User: Which surface does this nanobody cover on its target, a leucine-rich repeat protein from Pleionea mediterranea?

Target: MAALNSSVMNEIILKDAKDNDFLELAGKAIGKISTDGSNAGITDAALAVVSQIVGLQELDLEWADRITDTGLGYLSDARSLRYLDISFCKGLTSAGIDKLKSKRPDLEIES

Starting nanobody: QVQLVESGGGLVQAGGSLRLSCAASGFTDGIILMHWYRQAPGKEREWVAAIIVDDDSIHYADSVKGRFTISRDNAKNTVYLQMNSLKPEDTAVYYCNVLQPISPSRVGSYWGQGTQVTVSS

Computed backbone of the complex, before any changes:
Amino acid sequence: MAALNSSVMNEIILKDAKDNDFLELAGKAIGKISTDGSNAGITDAALAVVSQIVGLQELDLEWADRITDTGLGYLSDARSLRYLDISFCKGLTSAGIDKLKSKRPDLEIES
Amino acid sequence: QVQLVESGGGLVQAGGSLRLSCAASGFTDGIILMHWYRQAPGKEREWVAAIIVDDDSIHYADSVKGRFTISRDNAKNTVYLQMNSLKPEDTAVYYCNVLQPISPSRVGSYWGQGTQVTVSS
Repeated sequence: MAALNSSVMNEIILKDAKDNDFLELAGKAIGKISTDGSNAGITDAALAVVSQIVGLQELDLEWADRITDTGLGYLSDARSLRYLDISFCKGLTSAGIDKLKSKRPDLEIES
Repeated sequence: QVQLVESGGGLVQAGGSLRLSCAASGFTDGIILMHWYRQAPGKEREWVAAIIVDDDSIHYADSVKGRFTISRDNAKNTVYLQMNSLKPEDTAVYYCNVLQPISPSRVGSYWGQGTQVTVSS
């Protein structure tokens, strides 16, 4: 039997996520971060912390209007990440998204 | 080279105070975050407080709000943690951590060696 036990990924659902929610997760083993409600409290500072979250594979940042191409670039270094939702992020450009895609062809990006 | 040196730890009675310092050197412009973390024996490392450098906004873990104050000296790249009303459960090694961009797509994370805080009952 393949180890389906490893499919029990530690998931956190952040309600009205803000930067300090990510600060609290630095160094912790979290496989998936989902969001509920507003993501307007998330800035590039949170994205800098993402590389510090051990084993993060899936990240939901829909409607994070305050993140920019600069913060998006920090995610290149989040090597465990396999799925990223950045739909409806007003601060991102197609150039920034394409740059991340080119550096991380292994990363599934919903944009 | 980037270096972080913590100081100010020690043994203190419950209810007492300590002030920790973290002297940062070798950083280029663009520090993103300055943090304090702590780790007690047998426990996971726990975030304590942070300053987001861009806007100087300050954040605390719930366990320390009202008792701990983070601050920095902009001129010296030094971050401080004033710890008041200390409790035995605050006993830990306290670490300074700094995040800075090292390229457009990479964030450097730098840790000090830690300073021991022991709070006796």

Expert: It covers a mostly helical face, where target L23, A45, A48, V49 and Y74 offer hydrophobic surface amid polar residues such as N20, E24, Q52 and K103. All three binder CDR loops take part, along with framework Y37 and W47. Numbering is sequential along each chain. All structures and outcomes here are computed, with nothing measured experimentally.

User: What does R106→K/S109→K do in the first round?

Expert: Predicted affinity is far lower. Binder R106 originally grazes target D77, and binder S109 hydrogen-bonds to target Q52. The variant has no reliable pose, so its contacts are unknown.

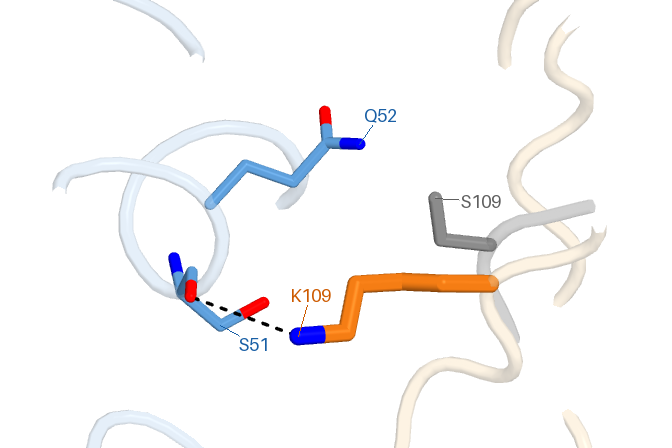
S109→K near target S51 and Q52, with the old side chain gray, the new one orange and target residues blue. Each close-up shows one of several predicted models, with close polar atoms joined by dashes; a bond that most other predictions lack is treated as absent in the text.

User: And L33→I/R106→A/V107→R?

Expert: Predicted binding is greatly reduced. Binder L33 starts against target L23, and binder V107 against target A48 and Y74. Arginine may suit that hydrophobic patch poorly, but no pose is dependable and no mutation is isolated.

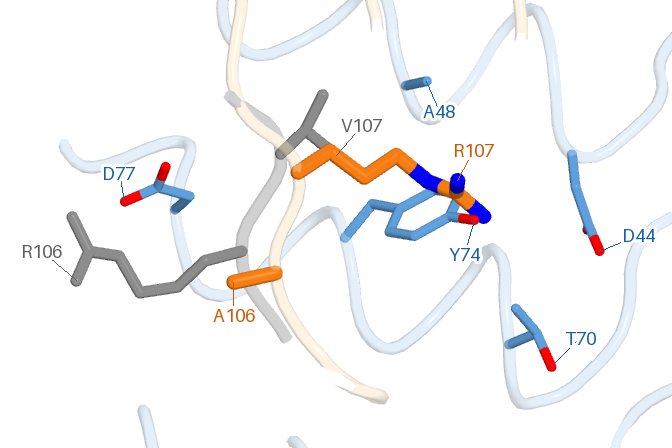
V107→R and R106→A overlaid on the earlier pose, near target A48, Y74 and D77.

User: What about L33→F alone?

Expert: It is predicted to bind far more weakly, with no convincing placement. The aromatic ring may be too bulky where leucine meets target L23.

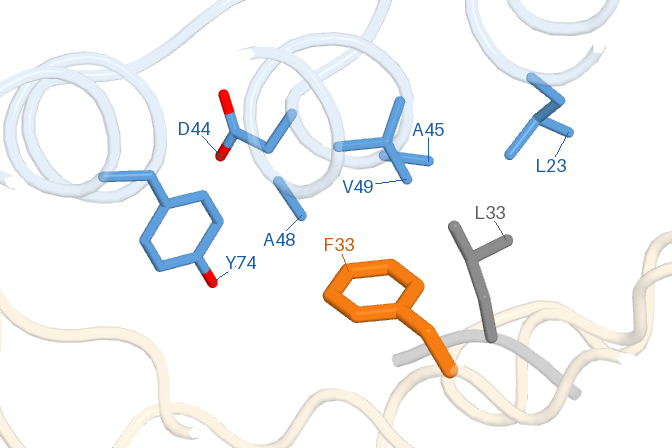
L33→F near target L23, A45 and V49.

User: How does S105→Y fare?

Expert: Predicted affinity is far higher, making this the running best. In CDR3, serine's hydrogen bond to target K103 gives way to tyrosine packing against both K99 and K103, plausibly because a broad ring suits the lysines' hydrocarbon stems. Target Q52 also switches its hydrogen bond from binder S109 to the backbone of binder V107.

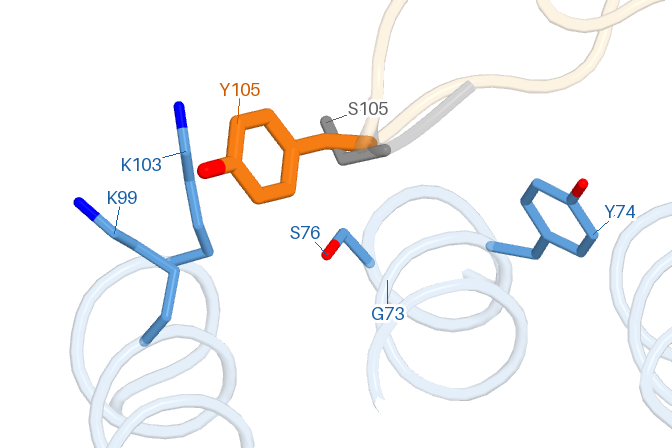
S105→Y near target K99 and K103.

User: From there, I52→P/Y105→G/R106→K?

Expert: Predicted binding is sharply reduced, and the pose is uncertain. Glycine removes the ring lying against the target lysines, while proline may distort CDR2 where I52 meets target D19 and A45.

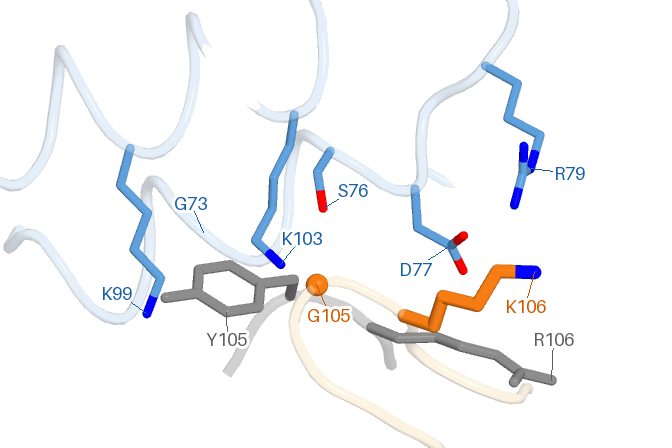
Y105→G and R106→K near target D77, K99 and K103.

User: What happens with I32→R/P104→T?

Expert: The pair gives much lower predicted affinity, without a trustworthy pose. In the running best, binder I32 rests on target A48 and Y74, while binder P104 only skims the target. Burying a charge at position 32 is one possible cost.

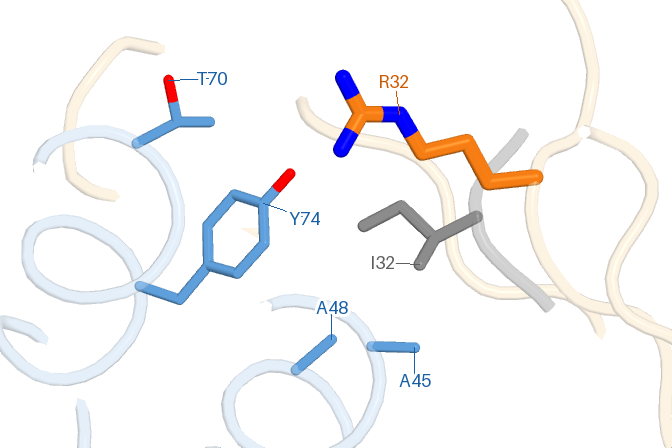
I32→R overlaid on the earlier pose, near target A48 and Y74.

User: And I32→L/S103→G/Y105→S?

Expert: This variant is predicted to bind much more weakly and cannot be placed reliably. Binder S103 has no stable contact to lose, so suspicion falls on the missing tyrosine or reshaped position 32, though glycine could also loosen CDR3.

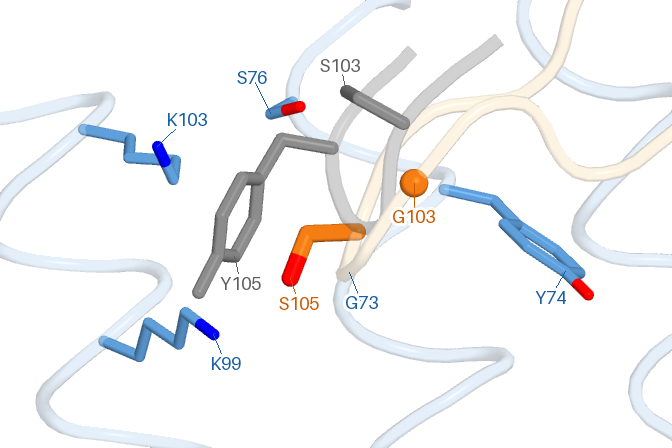
Y105→S and S103→G near target Y74, K99 and K103.

User: What about A50→Q/I52→V/S109→N?

Expert: Predicted affinity is far lower. Binder A50 sits against target L23, where glutamine may crowd, and valine shortens the side chain reaching target D19 and A45. With no clear pose, both explanations are tentative.

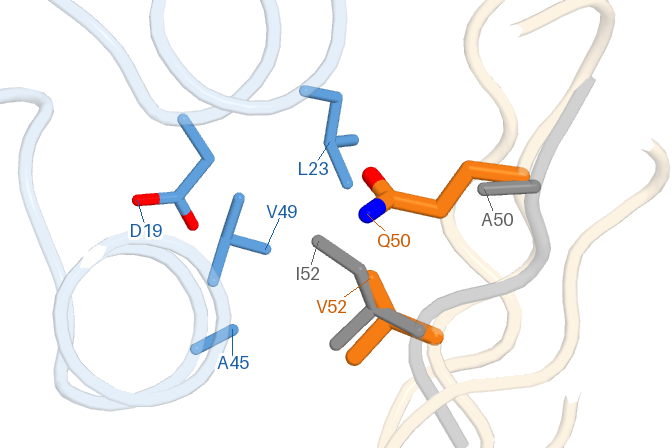
I52→V and A50→Q overlaid on the earlier pose, near target D19, L23 and A45.

User: What does S109→K do by itself?

Expert: Predicted binding is greatly reduced. Lysine lies against target Q52, which serine only brushes in the running best, but binder R106 loses its packing with target D77. The added positive charge may disturb CDR3.

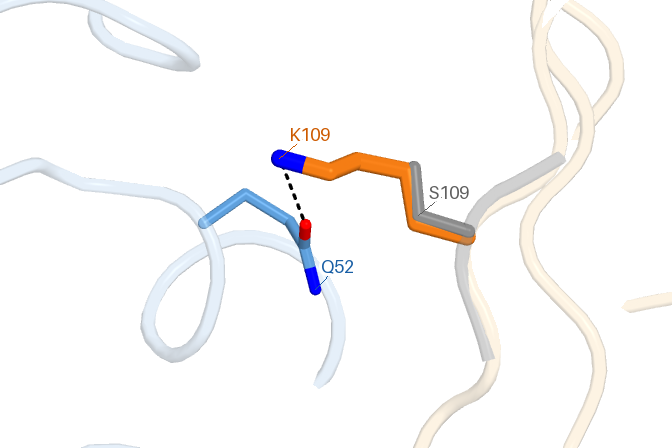
S109→K beside target Q52.

User: How about I32→L/D55→T/Y105→S?

Expert: It is predicted to bind far more weakly, and its placement is unresolved. Binder D55 has no lasting target contact. Two rounds now share I32→L/Y105→S and a large loss, implicating that pair without separating its members.

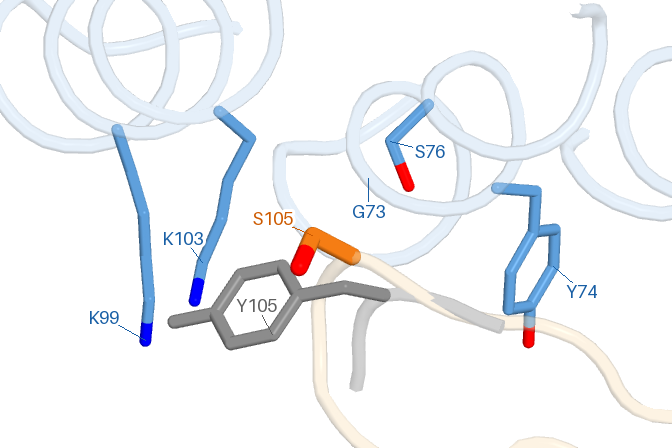
Y105→S near target K99 and K103.

User: And L33→I/R106→K?

Expert: Predicted binding is improved, and both mutations join the running best. Binder I33 keeps target L23 and adds A45, while K106 retains arginine's packing against target D77 and adds a salt bridge. Either could supply the gain. Both appear in earlier losing combinations, showing how other mutations can mask a useful change.

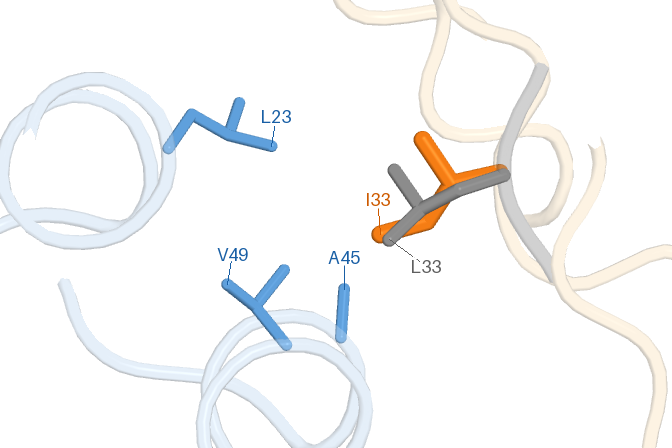
L33→I near target L23, A45 and V49.

User: What does I52→M do on that background?

Expert: Predicted affinity is much lower. Methionine keeps target A45 but trades D19 for L23, and binder K106 loses its salt bridge. A flexible chain may hold this region less precisely than branched isoleucine.

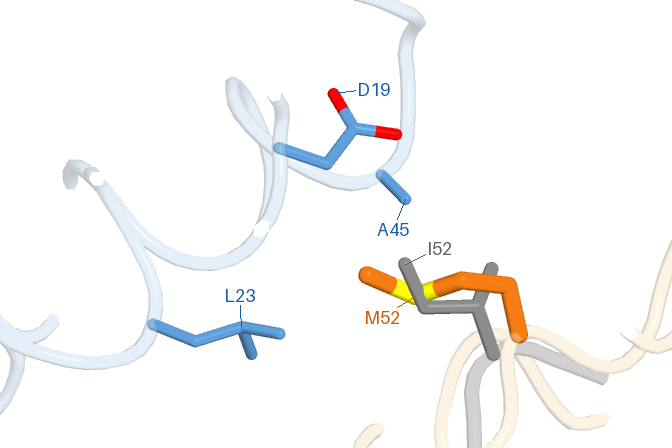
I52→M near target D19, L23 and A45.

User: What about D54→S/H59→K/P101→A?

Expert: This variant is predicted to bind more tightly and becomes the running best. Binder H59 hydrogen-bonds to target N20 and touches L23; K59 gives those up, still packs against N20, and forms a salt bridge with target E24. The backbone of binder I58 now bonds to N20, and a close approach of like charges between binder D62 and target E24 disappears.

Binder A101 settles against target Y74, which proline only grazes, while position 54 still has no steady contact. Some packing by binder Y37 and L99 is lost. Better charge matching plausibly helps, but no mutation earns the credit alone.

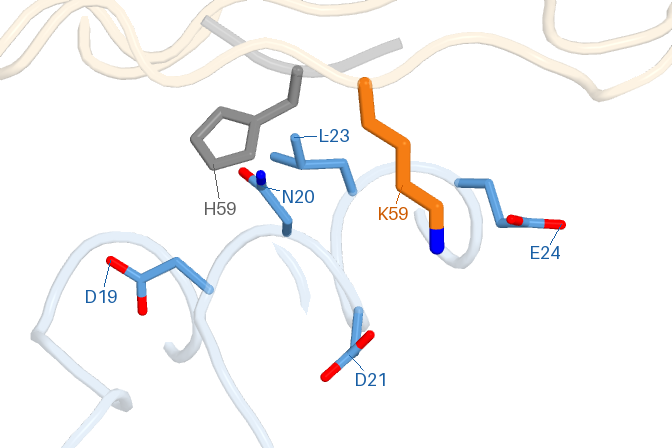
H59→K near target N20, L23 and E24.

User: From there, I52→Y/S103→E/Y105→K?

Expert: Predicted binding is strongly reduced, with no credible pose. Tyrosine may crowd isoleucine's place against target D19, L23 and A45, and binder K105 would face two target lysines, inviting repulsion.

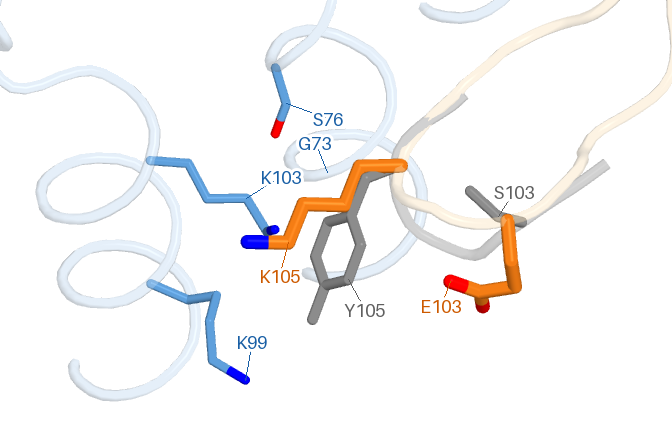
Y105→K and S103→E overlaid on the earlier pose, near target K99 and K103.

User: How does V107→Y fare?

Expert: Its predicted affinity is far lower. Tyrosine keeps target Y74 and hydrogen-bonds to S51, but loses valine's packing with target A48 and backbone bond to Q52. Binder I58 also loses its bond to target N20, suggesting that the larger residue shifts the whole interface.

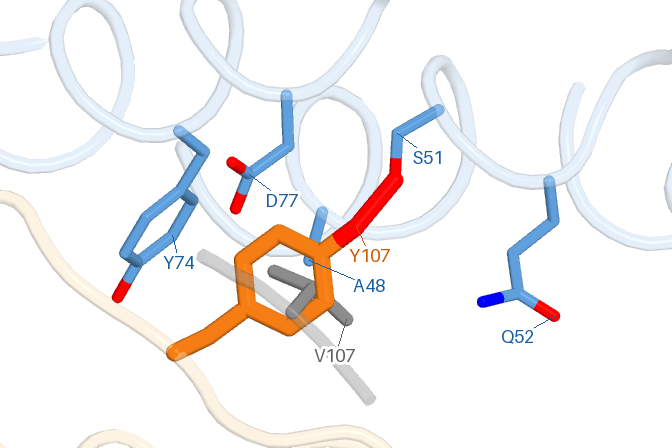
V107→Y near target A48, S51, Q52 and Y74.

User: And I52→F/S103→Y?

Expert: The pair is predicted to bind much more weakly. Binder F52 keeps isoleucine's partners and adds target N20, while Y103 finds no regular partner. However, binder I32 leaves target A48 and Y74, and the I58 backbone bond disappears. The ring at 52 may wedge the surfaces apart.

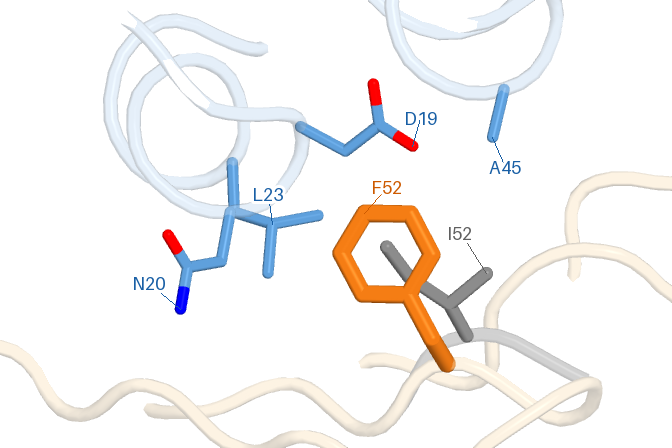
I52→F near target D19, N20, L23 and A45.

User: What happens with I33→P?

Expert: Predicted binding is greatly reduced. The contact moves from target L23 to V49. Binder I31 gains target D44 and A45, but binder I32 loses A45, A48 and Y74, as though proline rearranges CDR1.

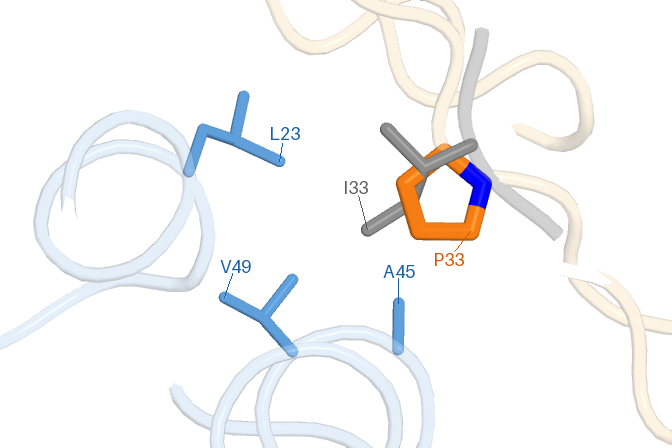
I33→P near target L23, A45 and V49.

User: What about G108→R?

Expert: Predicted affinity is lower. Both residues make only glancing contact with target Q52, so the contacts do not explain the loss.

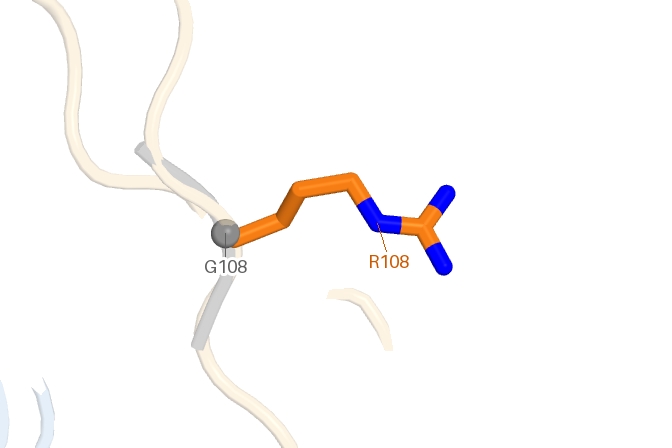
G108→R, with no target residue close enough to draw.

User: And I33→N/I52→A/I58→V?

Expert: It is predicted to bind far more weakly, and no dependable pose emerges. Binder I33 and I52 both cover target L23, so polar or smaller replacements probably strip away hydrophobic packing. Binder I58 bonds through its backbone, which valine could preserve.

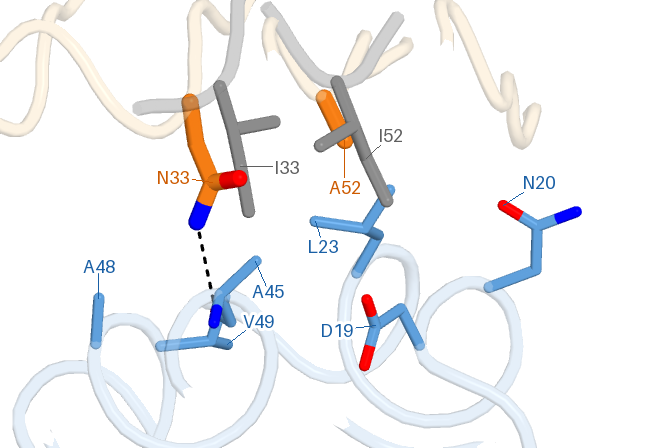
I33→N and I52→A near target D19, L23 and A45.

User: Which design is best overall?

Expert: It carries L33→I/D54→S/H59→K/P101→A/S105→Y/R106→K, with far higher predicted affinity than the start and a confidently modelled interface.

Final nanobody: QVQLVESGGGLVQAGGSLRLSCAASGFTDGIIIMHWYRQAPGKEREWVAAIIVSDDSIKYADSVKGRFTISRDNAKNTVYLQMNSLKPEDTAVYYCNVLQAISPYKVGSYWGQGTQVTVSS

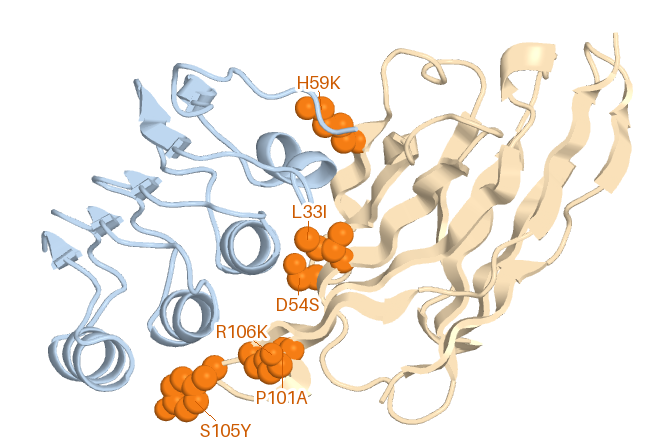
The final complex, with the target pale blue, the binder pale orange and side chains that differ from the start as orange spheres.

User: What does this target want from a binder?

Expert: The predictions favor closely fitting aliphatic side chains at the center: binder I32 and V107 on target A48 and Y74, and binder I33 and I52 around target L23. Binder W47, A50, L99 and A101 add packing, though their individual contributions are untested.

At the edges, the clearest preference is for aromatic Y105 against target K99 and K103. Binder K59 and K106 pair with target E24 and D77, each favored as part of a combination. Backbone hydrogen bonds from binder I58 and V107 to target N20 and Q52 appear worth preserving.

The predictions disfavor aromatic bulk at binder positions 33 and 107, and probably 52, as well as proline at 33, methionine at 52, arginine at 108 and lysine at 109. Positive charge seems to suit places with an acidic partner, and a new contact is a poor trade when it displaces the surrounding packing.